# Redesigning a minibinder against a XisI family protein

The target was an element excision factor XisI family protein from Cyanophyceae, and the sequence used may represent one domain of it. Its binding site combined hydrophobic side chains from helices, strands and loops with several charged residues. All structures and binding effects described here were inferred by computation, and none was observed experimentally.

Target sequence: MESRYRYLNILETIIRDYYNWVNDANNDTDEYCLIIDRERGYFLLHSISWEGDRRYDRTMIFVRLKNDKIWIETDETKRGITPDLLQAGIPNTEIVLGFLPPSKRPLSDFALC

Starting binder: MDEDFVDFLEDRVKEIIDVFESDDFDIFADENSDEIRFFYYEAYHIYNLFEKGDEELAIEKLEKFLKLIFKFLKENAN

Computed backbone of the complex, before any changes:
Amino acid sequence: MESRYRYLNILETIIRDYYNWVNDANNDTDEYCLIIDRERGYFLLHSISWEGDRRYDRTMIFVRLKNDKIWIETDETKRGITPDLLQAGIPNTEIVLGFLPPSKRPLSDFALC
Amino acid sequence: MDEDFVDFLEDRVKEIIDVFESDDFDIFADENSDEIRFFYYEAYHIYNLFEKGDEELAIEKLEKFLKLIFKFLKENAN
């Protein structure tokens, strides 16, 4: 329970910092939607953009707290979320690379589930 | 363990990370982007082990990492 609160705070700080950074650099073609549900442990950054008359809609970050571990479901940032988590002192055994199929997760030193 | 050898290995891991983070490298332009991101995260974890002084574990993980990345490069060559 104590680690859940700490992890929620770390995740919120990281995703808000990234949201602020992309929003400050925004040149009017993109809209960024930040969605945080701390009760369920969901952290999502979504973008909506236009190229002429064509609309693009994509998830940039989806990270969640599931079974007391941090699951990286989507991470399309340049640097990535995991380096920030490790630097904040979260052990590799508490991070799941959810974007990998379960059969490939044992290749990493991150958690399986 | 030879401290100079450990420092040499740590520097090599940092260089790998710097390649992943460079402006000339676009992790998302590759159809294997998930695998490439896995290698980046794994390299970063190994570097973190060196920085914490877990050097024997870092070297063990580095040996495994090199085998995996060589296999990946071989399978995706041309």
């Amino acid at each position: 329970m104590e680690s859940r609160y700490r992890y929620l705070n770390i995740l919120e700080t990281i995703i808000r910092d990234y949201y602020n950074w992309v929003n400050d650099a925004n040149n009017d073609t993109d809209e960024y939607c930040l969605i945080i549900d701390r009760e369920r442990g969901y952290f999502l950054l979504h973008s909506i953009s236009w190229e002429g008359d064509r609309r693009y809609d994509r998830t940039m970050i989806f990270v969640r707290l599931k079974n007391d571990k941090i699951w990286i479901e989507t991470d399309e940032t340049k640097r990535g979320i995991t380096p920030d988590l490790l630097q904040a002192g979260i052990p590799n055994t508490e991070i799941v690379l959810g974007f990998l199929p379960p059969s490939k997760r044992p290749l990493s030193d991150f958690a399986l589930c | 363990m030879d401290e100079d050898f450990v420092d040499f290995l740590e520097d090599r891991v940092k260089e790998i990370i710097d390649v992943f983070e460079s402006d000339d490298f676009d992790i998302f332009a590759d159809e294997n982007s998930d695998e490439i991101r896995f290698f980046y995260y794994e390299a970063y974890h190994i570097y973190n082990l060196f920085e914490k002084g877990d050097e024997e574990l870092a070297i063990e993980k580095l040996e495994k990492f090199l085998k995996l990345i060589f296999k990946f490069l071989k399978e995706n060559a041309n």

The 78-residue binder presented its second helix to the site. Along that helix, R37 formed a salt bridge with the target's D75, and Y41 lay among the target's T82, P83, L97, F99 and F110. In what follows, residues numbered 72 or higher belong to the target, and lower numbers belong to the binder. Each round applied swaps to the reference, the best design so far.

## Round 1: E21Y+E35Y+R37E+H45R

With E21Y+E35Y+R37E+H45R, the design ranked far worse than the starting reference. The model could not place it reliably, so its contacts were unknown. Originally, E21, E35 and R37 had formed salt bridges with the target's R79, K104 and D75, respectively. The tyrosines removed charges, and E37 would have faced an acid with another acid. These were plausible penalties, but their effects could not be separated.

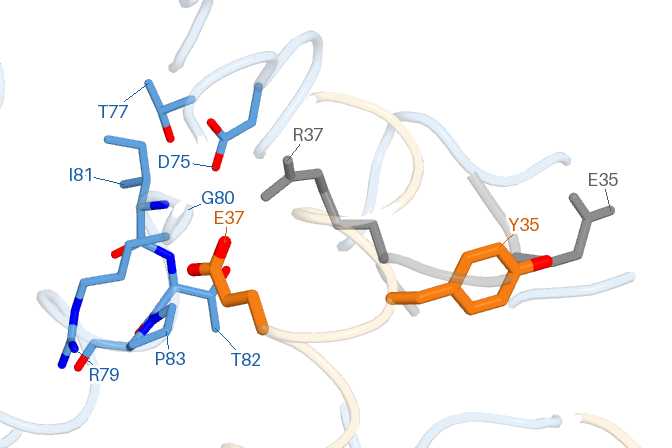
R37E and E35Y, with the variant laid onto the earlier pose near target D75, T77 and R79 to P83, showing old side chains in gray, new ones in orange and target residues in blue. Only one of the repeated predictions is pictured each time, with dashes for its possible hydrogen bonds; the text counts only contacts that most of the models share.

## Round 2: Y40F+L68E

Y40F+L68E reduced predicted binding. In helix 2, Y40 had hydrogen-bonded to the target's R79 backbone and rested against R79 and P83. Phenylalanine, lacking the hydroxyl, kept only the packing with R79. In helix 3, the charged E68 merely grazed L107, a hydrophobic partner better suited to leucine. The binder's R37 also lost its salt bridge with D75.

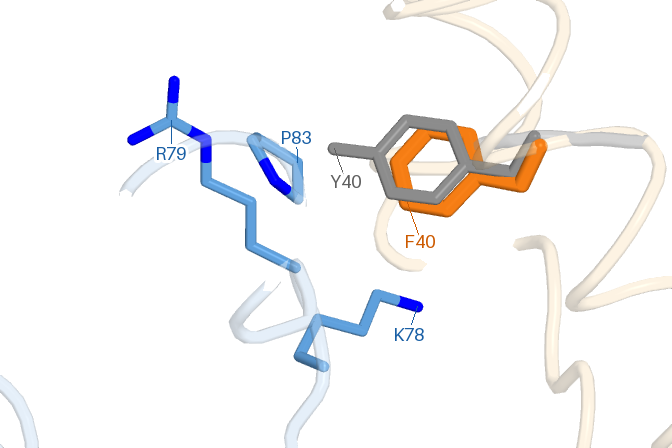
Y40F beside target K78, R79 and P83.

## Round 3: H45Y

The single swap H45Y ranked better and became the reference. This helix 2 position lay against the target's N92 and D109 both before and after, so the contacts did not explain the gain. The larger ring may have covered the patch more fully.

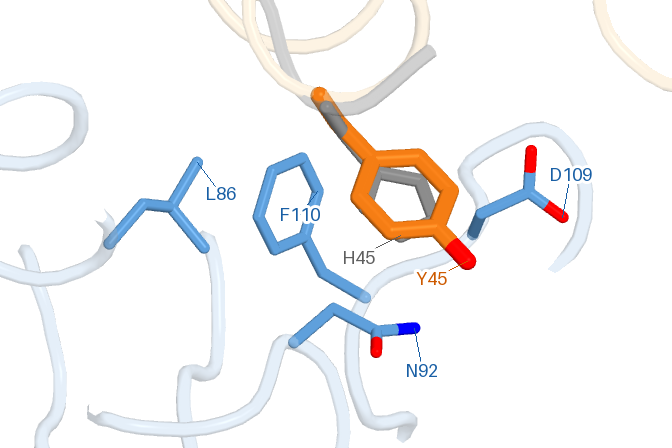
H45Y with target L86, N92, D109 and F110.

## Round 4: F38M+N48H

F38M+N48H made binding more likely, by the model, and both helix 2 swaps were carried forward. M38 kept phenylalanine's contacts with the target's L100, L107 and S108 and also reached L97, perhaps because a flexible chain fitted between the leucines. H48 settled against L86, which asparagine had only brushed. The gain came despite K64 losing a hydrogen bond to the L107 backbone, and neither swap could be credited alone.

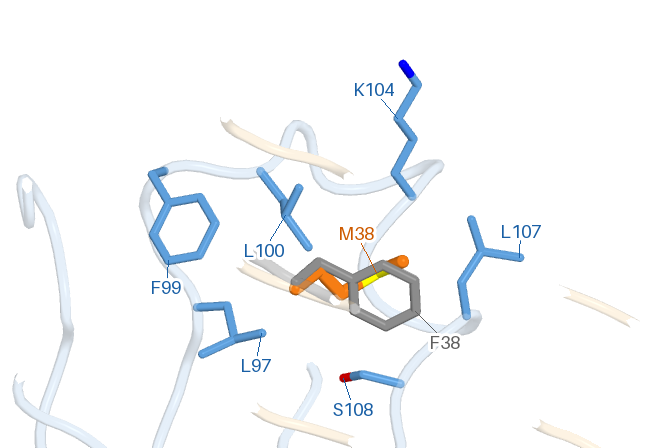
F38M among target L97, F99, L100, K104, L107 and S108.

## Round 5: D23E+F28M+M38L+L68F

The combination D23E+F28M+M38L+L68F ranked worse. Leucine at 38, branched and shorter than methionine, no longer reached the target's L97, while F68 made only glancing contact with L107. In the binder's loop, M28 preserved the contact with E76, and E23 lost a marginal one with K78. Poorer hydrophobic fit was a reasonable explanation.

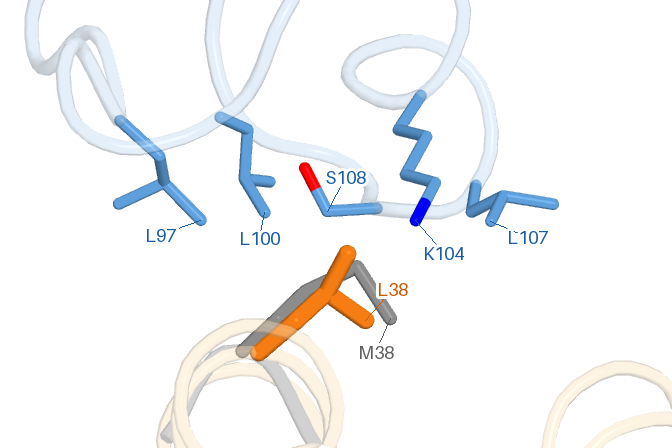
M38L near target L97, L100, K104, L107 and S108.

## Round 6: F20I+Y40Q+E42M+Y44D

Predicted binding fell with F20I+Y40Q+E42M+Y44D. Q40 hydrogen-bonded to the target backbone at K78 and R79 but lacked tyrosine's ring packing. D44 stayed against P83 without the hydrogen bond to Q87, M42 gave up D109, and I20 lost a faint touch with K78. The salt bridge from R37 to D75 disappeared too. Replacing the tyrosines with smaller polar residues may have loosened this face of helix 2.

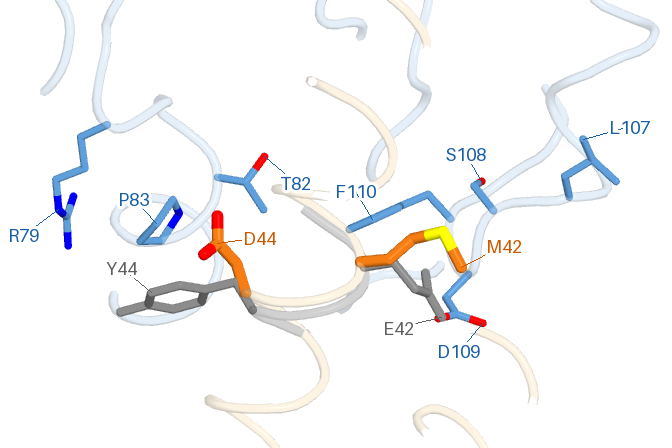
E42M and Y44D with target R79, T82, P83 and L107 to F110.

## Round 7: S22D+F25H+Y44E+L68F

S22D+F25H+Y44E+L68F left the design far less likely to bind, by the model. The loop residues S22 and F25 had formed backbone hydrogen bonds with the target's K78, and neither replacement held a contact. Those bonds depended on main-chain position, so the loop had probably shifted. E44 lost the hydrogen bond to Q87, and R37 lost its salt bridge, although F68 stayed against L107.

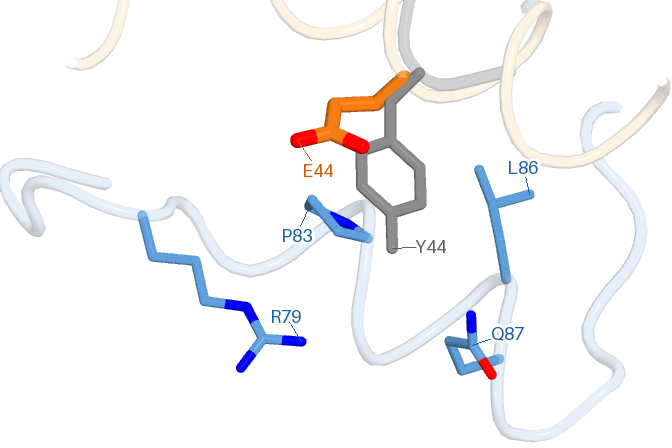
Y44E near target R79, P83, L86 and Q87.

## Round 8: Y45R

On its own, Y45R ranked far worse. The contacts gave no clear reason: arginine kept tyrosine's packing with the target's L86, N92 and D109, reached F110 and added a salt bridge to D109, while E42 lost its packing there. The cost of partly burying a flexible, charged side chain may have outweighed the new ion pair.

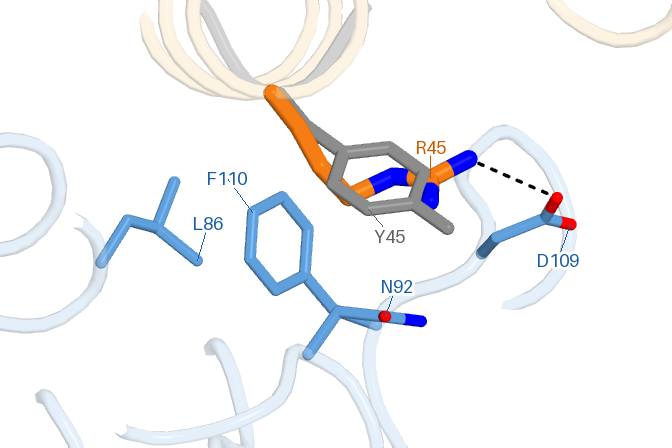
Y45R beside target L86, N92, D109 and F110.

## Round 9: F20V+Y41P

F20V+Y41P sharply reduced predicted binding. Proline at 41 lost tyrosine's hydrogen bond to the target's D75 and its packing with P83 and F99. Lacking a backbone NH, it could also have distorted helix 2, consistent with nearby D34 losing F99 and R37 losing its salt bridge. V20, in helix 1, gave up only a weak contact with K78, making proline the likelier cause.

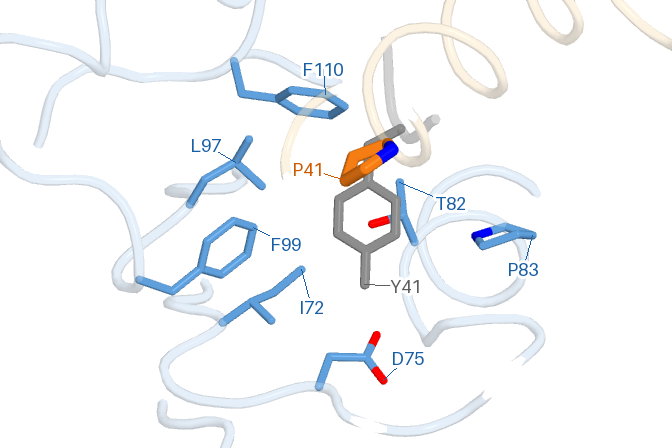
Y41P among target I72, D75, T82, P83, L97, F99 and F110.

## Round 10: E21L+D54E+E55N+I69F

E21L+D54E+E55N+I69F improved predicted binding, and all four swaps entered the reference. In helix 1, L21 formed a backbone hydrogen bond with the target's K78, which E21 had only skimmed. Leucine's side chain could not supply that bond, suggesting a small repositioning. Y44 also gained contact with L86. The other swapped positions, in a loop and helix 3, stayed clear of the target, though indirect contributions remained possible.

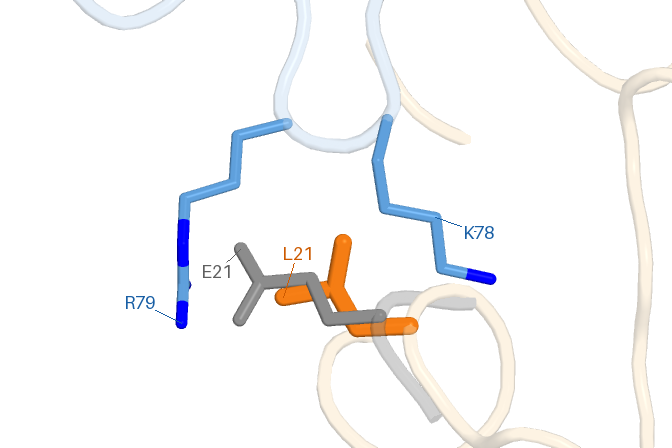
E21L next to target K78 and R79.

## Round 11: E42M

E42M ranked about the same, so the reference was retained. Glutamate had hydrogen-bonded to the target's D109 backbone while holding its charge close to that acid. Methionine removed both the bond and the repulsion and lay against L107 and S108. K64 gained a hydrogen bond to the L107 backbone, while M38 lost L97. Gains and losses apparently cancelled.

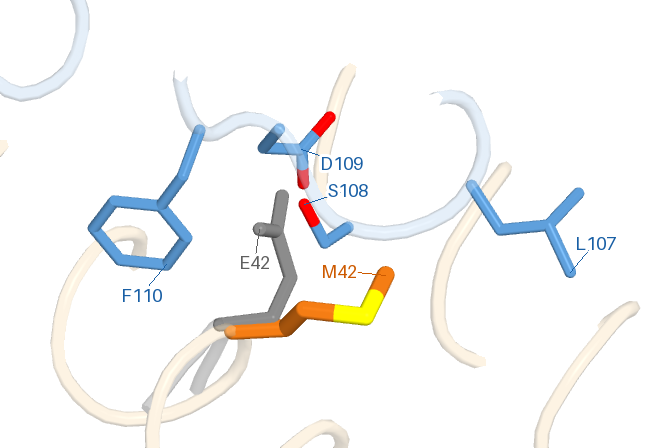
E42M with target L107, S108, D109 and F110.

## Round 12: E51Q

Predicted binding was essentially unchanged by E51Q, which was not kept. Glutamate at this helix 2 position had no lasting target contact, and glutamine only brushed Q87. Charge seemed to matter little so far out on the rim.

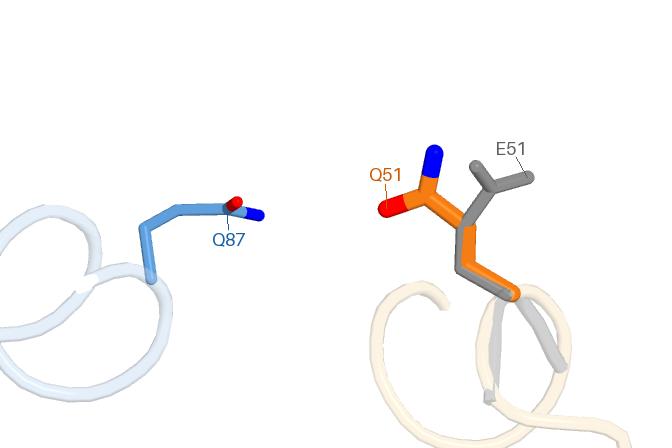
E51Q near target Q87.

## Round 13: Y40Q+F70I

The pair Y40Q+F70I ranked worse. Q40 again hydrogen-bonded to the target's K78 and R79 backbone without packing against R79 or P83. Y41 gained I72 but lost P83, Y44 lost L86, and R37 lost its salt bridge. Position 70 stayed off the interface, though it could have affected the fold. Together with round 2, this suggested that position 40 benefited from both a ring and a hydroxyl.

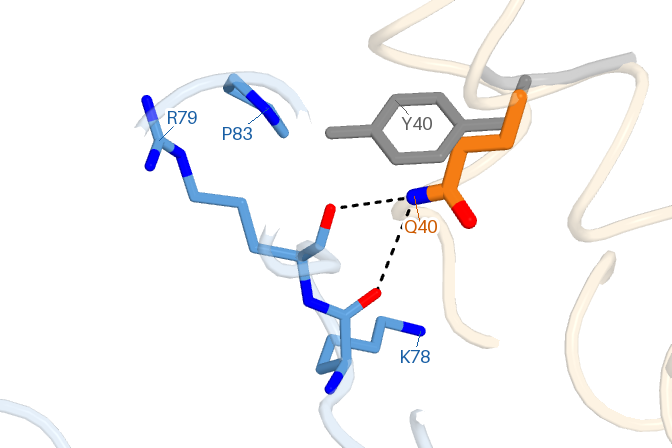
Y40Q beside target K78, R79 and P83.

## Round 14: E42M+E63K

With E42M+E63K, the design was about as likely to bind, by the model, and the reference stood. M42 again exchanged the target's D109 for L107, which K64 also engaged as M38 withdrew from it. Position 63 in helix 3 did not contact the target, which probably explained why its charge reversal was tolerated.

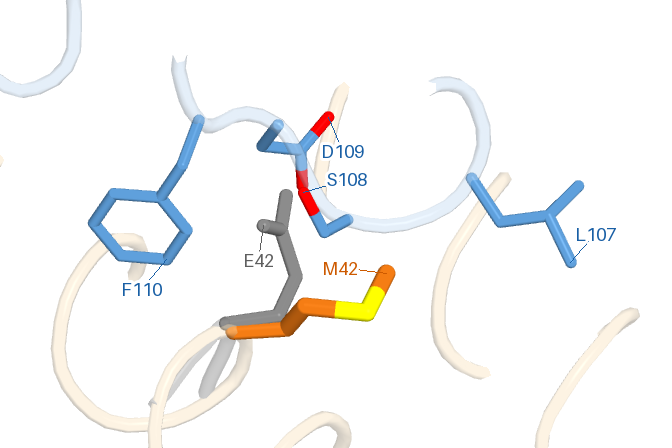
E42M alongside target L107 to F110.

## Round 15: L21E+F28E+Y45T+K61N

L21E+F28E+Y45T+K61N ranked far worse. T45 touched the target's L86 and F110 but lost D109 and the hydrogen bond that Y45 made to N92 in the current reference. N61 replaced a salt bridge to D109 with a neutral hydrogen bond. E21 lost the backbone bond to K78, E28 brought negative charge close to E76, and R37 lost its salt bridge. New hydrogen bonds elsewhere evidently did not compensate.

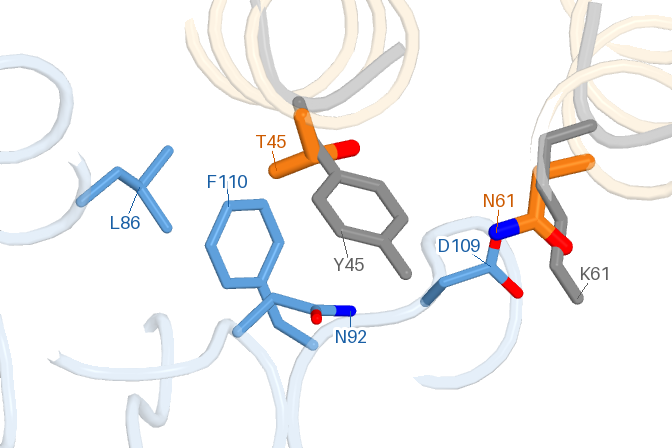
Y45T and K61N with target L86, N92, D109 and F110.

## Round 16: K61R

K61R left predicted binding much as it was and was not adopted. From helix 3, arginine reproduced lysine's packing and salt bridge with the target's D109. Either long, positive side chain appeared adequate.

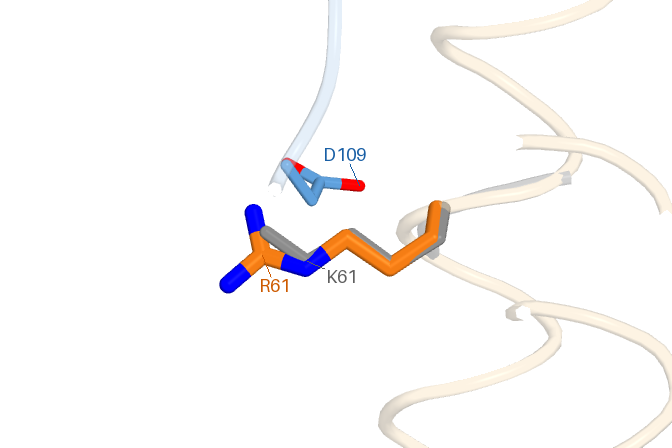
K61R next to target D109.

## Round 17: E42M+K61R

Combined as E42M+K61R, these swaps ranked level with the reference, which stayed in place. R61 maintained the salt bridge to the target's D109, while M42 lay against L107 and S108. K64 gained a hydrogen bond to the L107 backbone as M38 lost that residue. Swaps that were neutral separately showed no added benefit together.

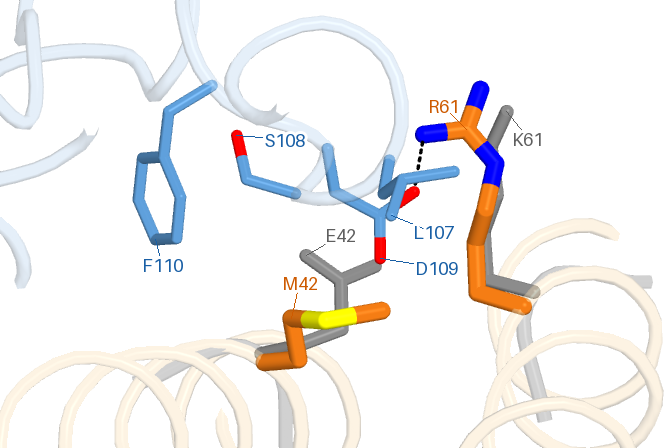
E42M and K61R near target L107 to F110.

## Round 18: E35D

E35D made no appreciable difference to predicted binding and was set aside. The shorter acid in helix 2 kept the salt bridge to the target's K104 but lost the packing against it, suggesting that the exact length was unimportant.

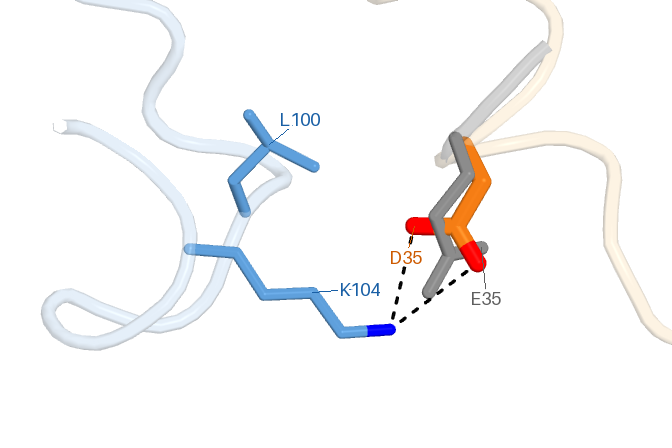
E35D with target L100 and K104.

## Round 19: F28T+D34V+Y45H+K64Y

Predicted binding dropped steeply with F28T+D34V+Y45H+K64Y. H45 kept a hydrogen bond to the target's N92 and touched L86 but lost D109 and F110. Y64 gave up lysine's salt bridge to D109 and only skimmed P106 and L107. V34 added contact with L100, while position 28 remained disengaged. Round 3 had favored tyrosine over histidine at 45, so that reversal probably contributed.

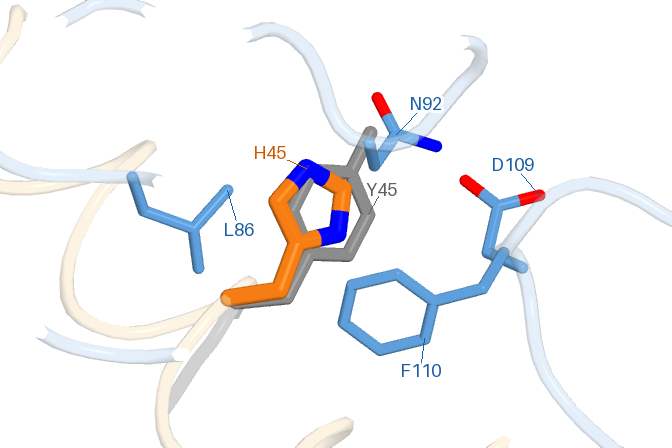
Y45H beside target L86, N92, D109 and F110.

## The final design

The best design was the reference established in round 10, carrying E21L+F38M+H45Y+N48H+D54E+E55N+I69F. It ranked far better than the start, and its interface was predicted with confidence.

Final binder: MDEDFVDFLEDRVKEIIDVFLSDDFDIFADENSDEIRMFYYEAYYIYHLFEKGENELAIEKLEKFLKLFFKFLKENAN

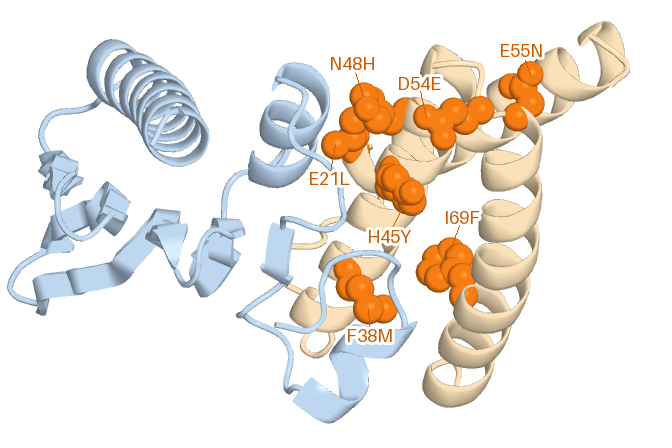
The whole final complex, with the target in pale blue, the binder in pale orange and side chains that differ from the start as orange spheres.

## What the predictions favored

The predictions favored an unbroken helix 2 presenting tyrosines at 40, 41, 44 and 45. Their rings covered the surface around the target's P83, L86 and F110, and they hydrogen-bonded to the R79 backbone, D75, Q87 and N92, respectively. Only the preference at 45 was established by single swaps. Methionine at 38 and histidine at 48 were favored as a pair, contacting target leucines, as did L68.

Around this core, the model favored complementary charges: R37 facing D75, an acid at 35 facing K104, and positive residues at 61 and 64 facing D109. The R37 salt bridge vanished in many poorer variants, even when R37 itself was untouched. The binder's backbone at 21 and 22 held K78, while positions 42, 51 and 63 tolerated the swaps tried.

The predictions argued against arginine at 45, despite its salt bridge. Less directly, because these swaps came in groups, they discouraged proline within helix 2, smaller polar replacements for the tyrosines, and acids facing the target's D75 or E76.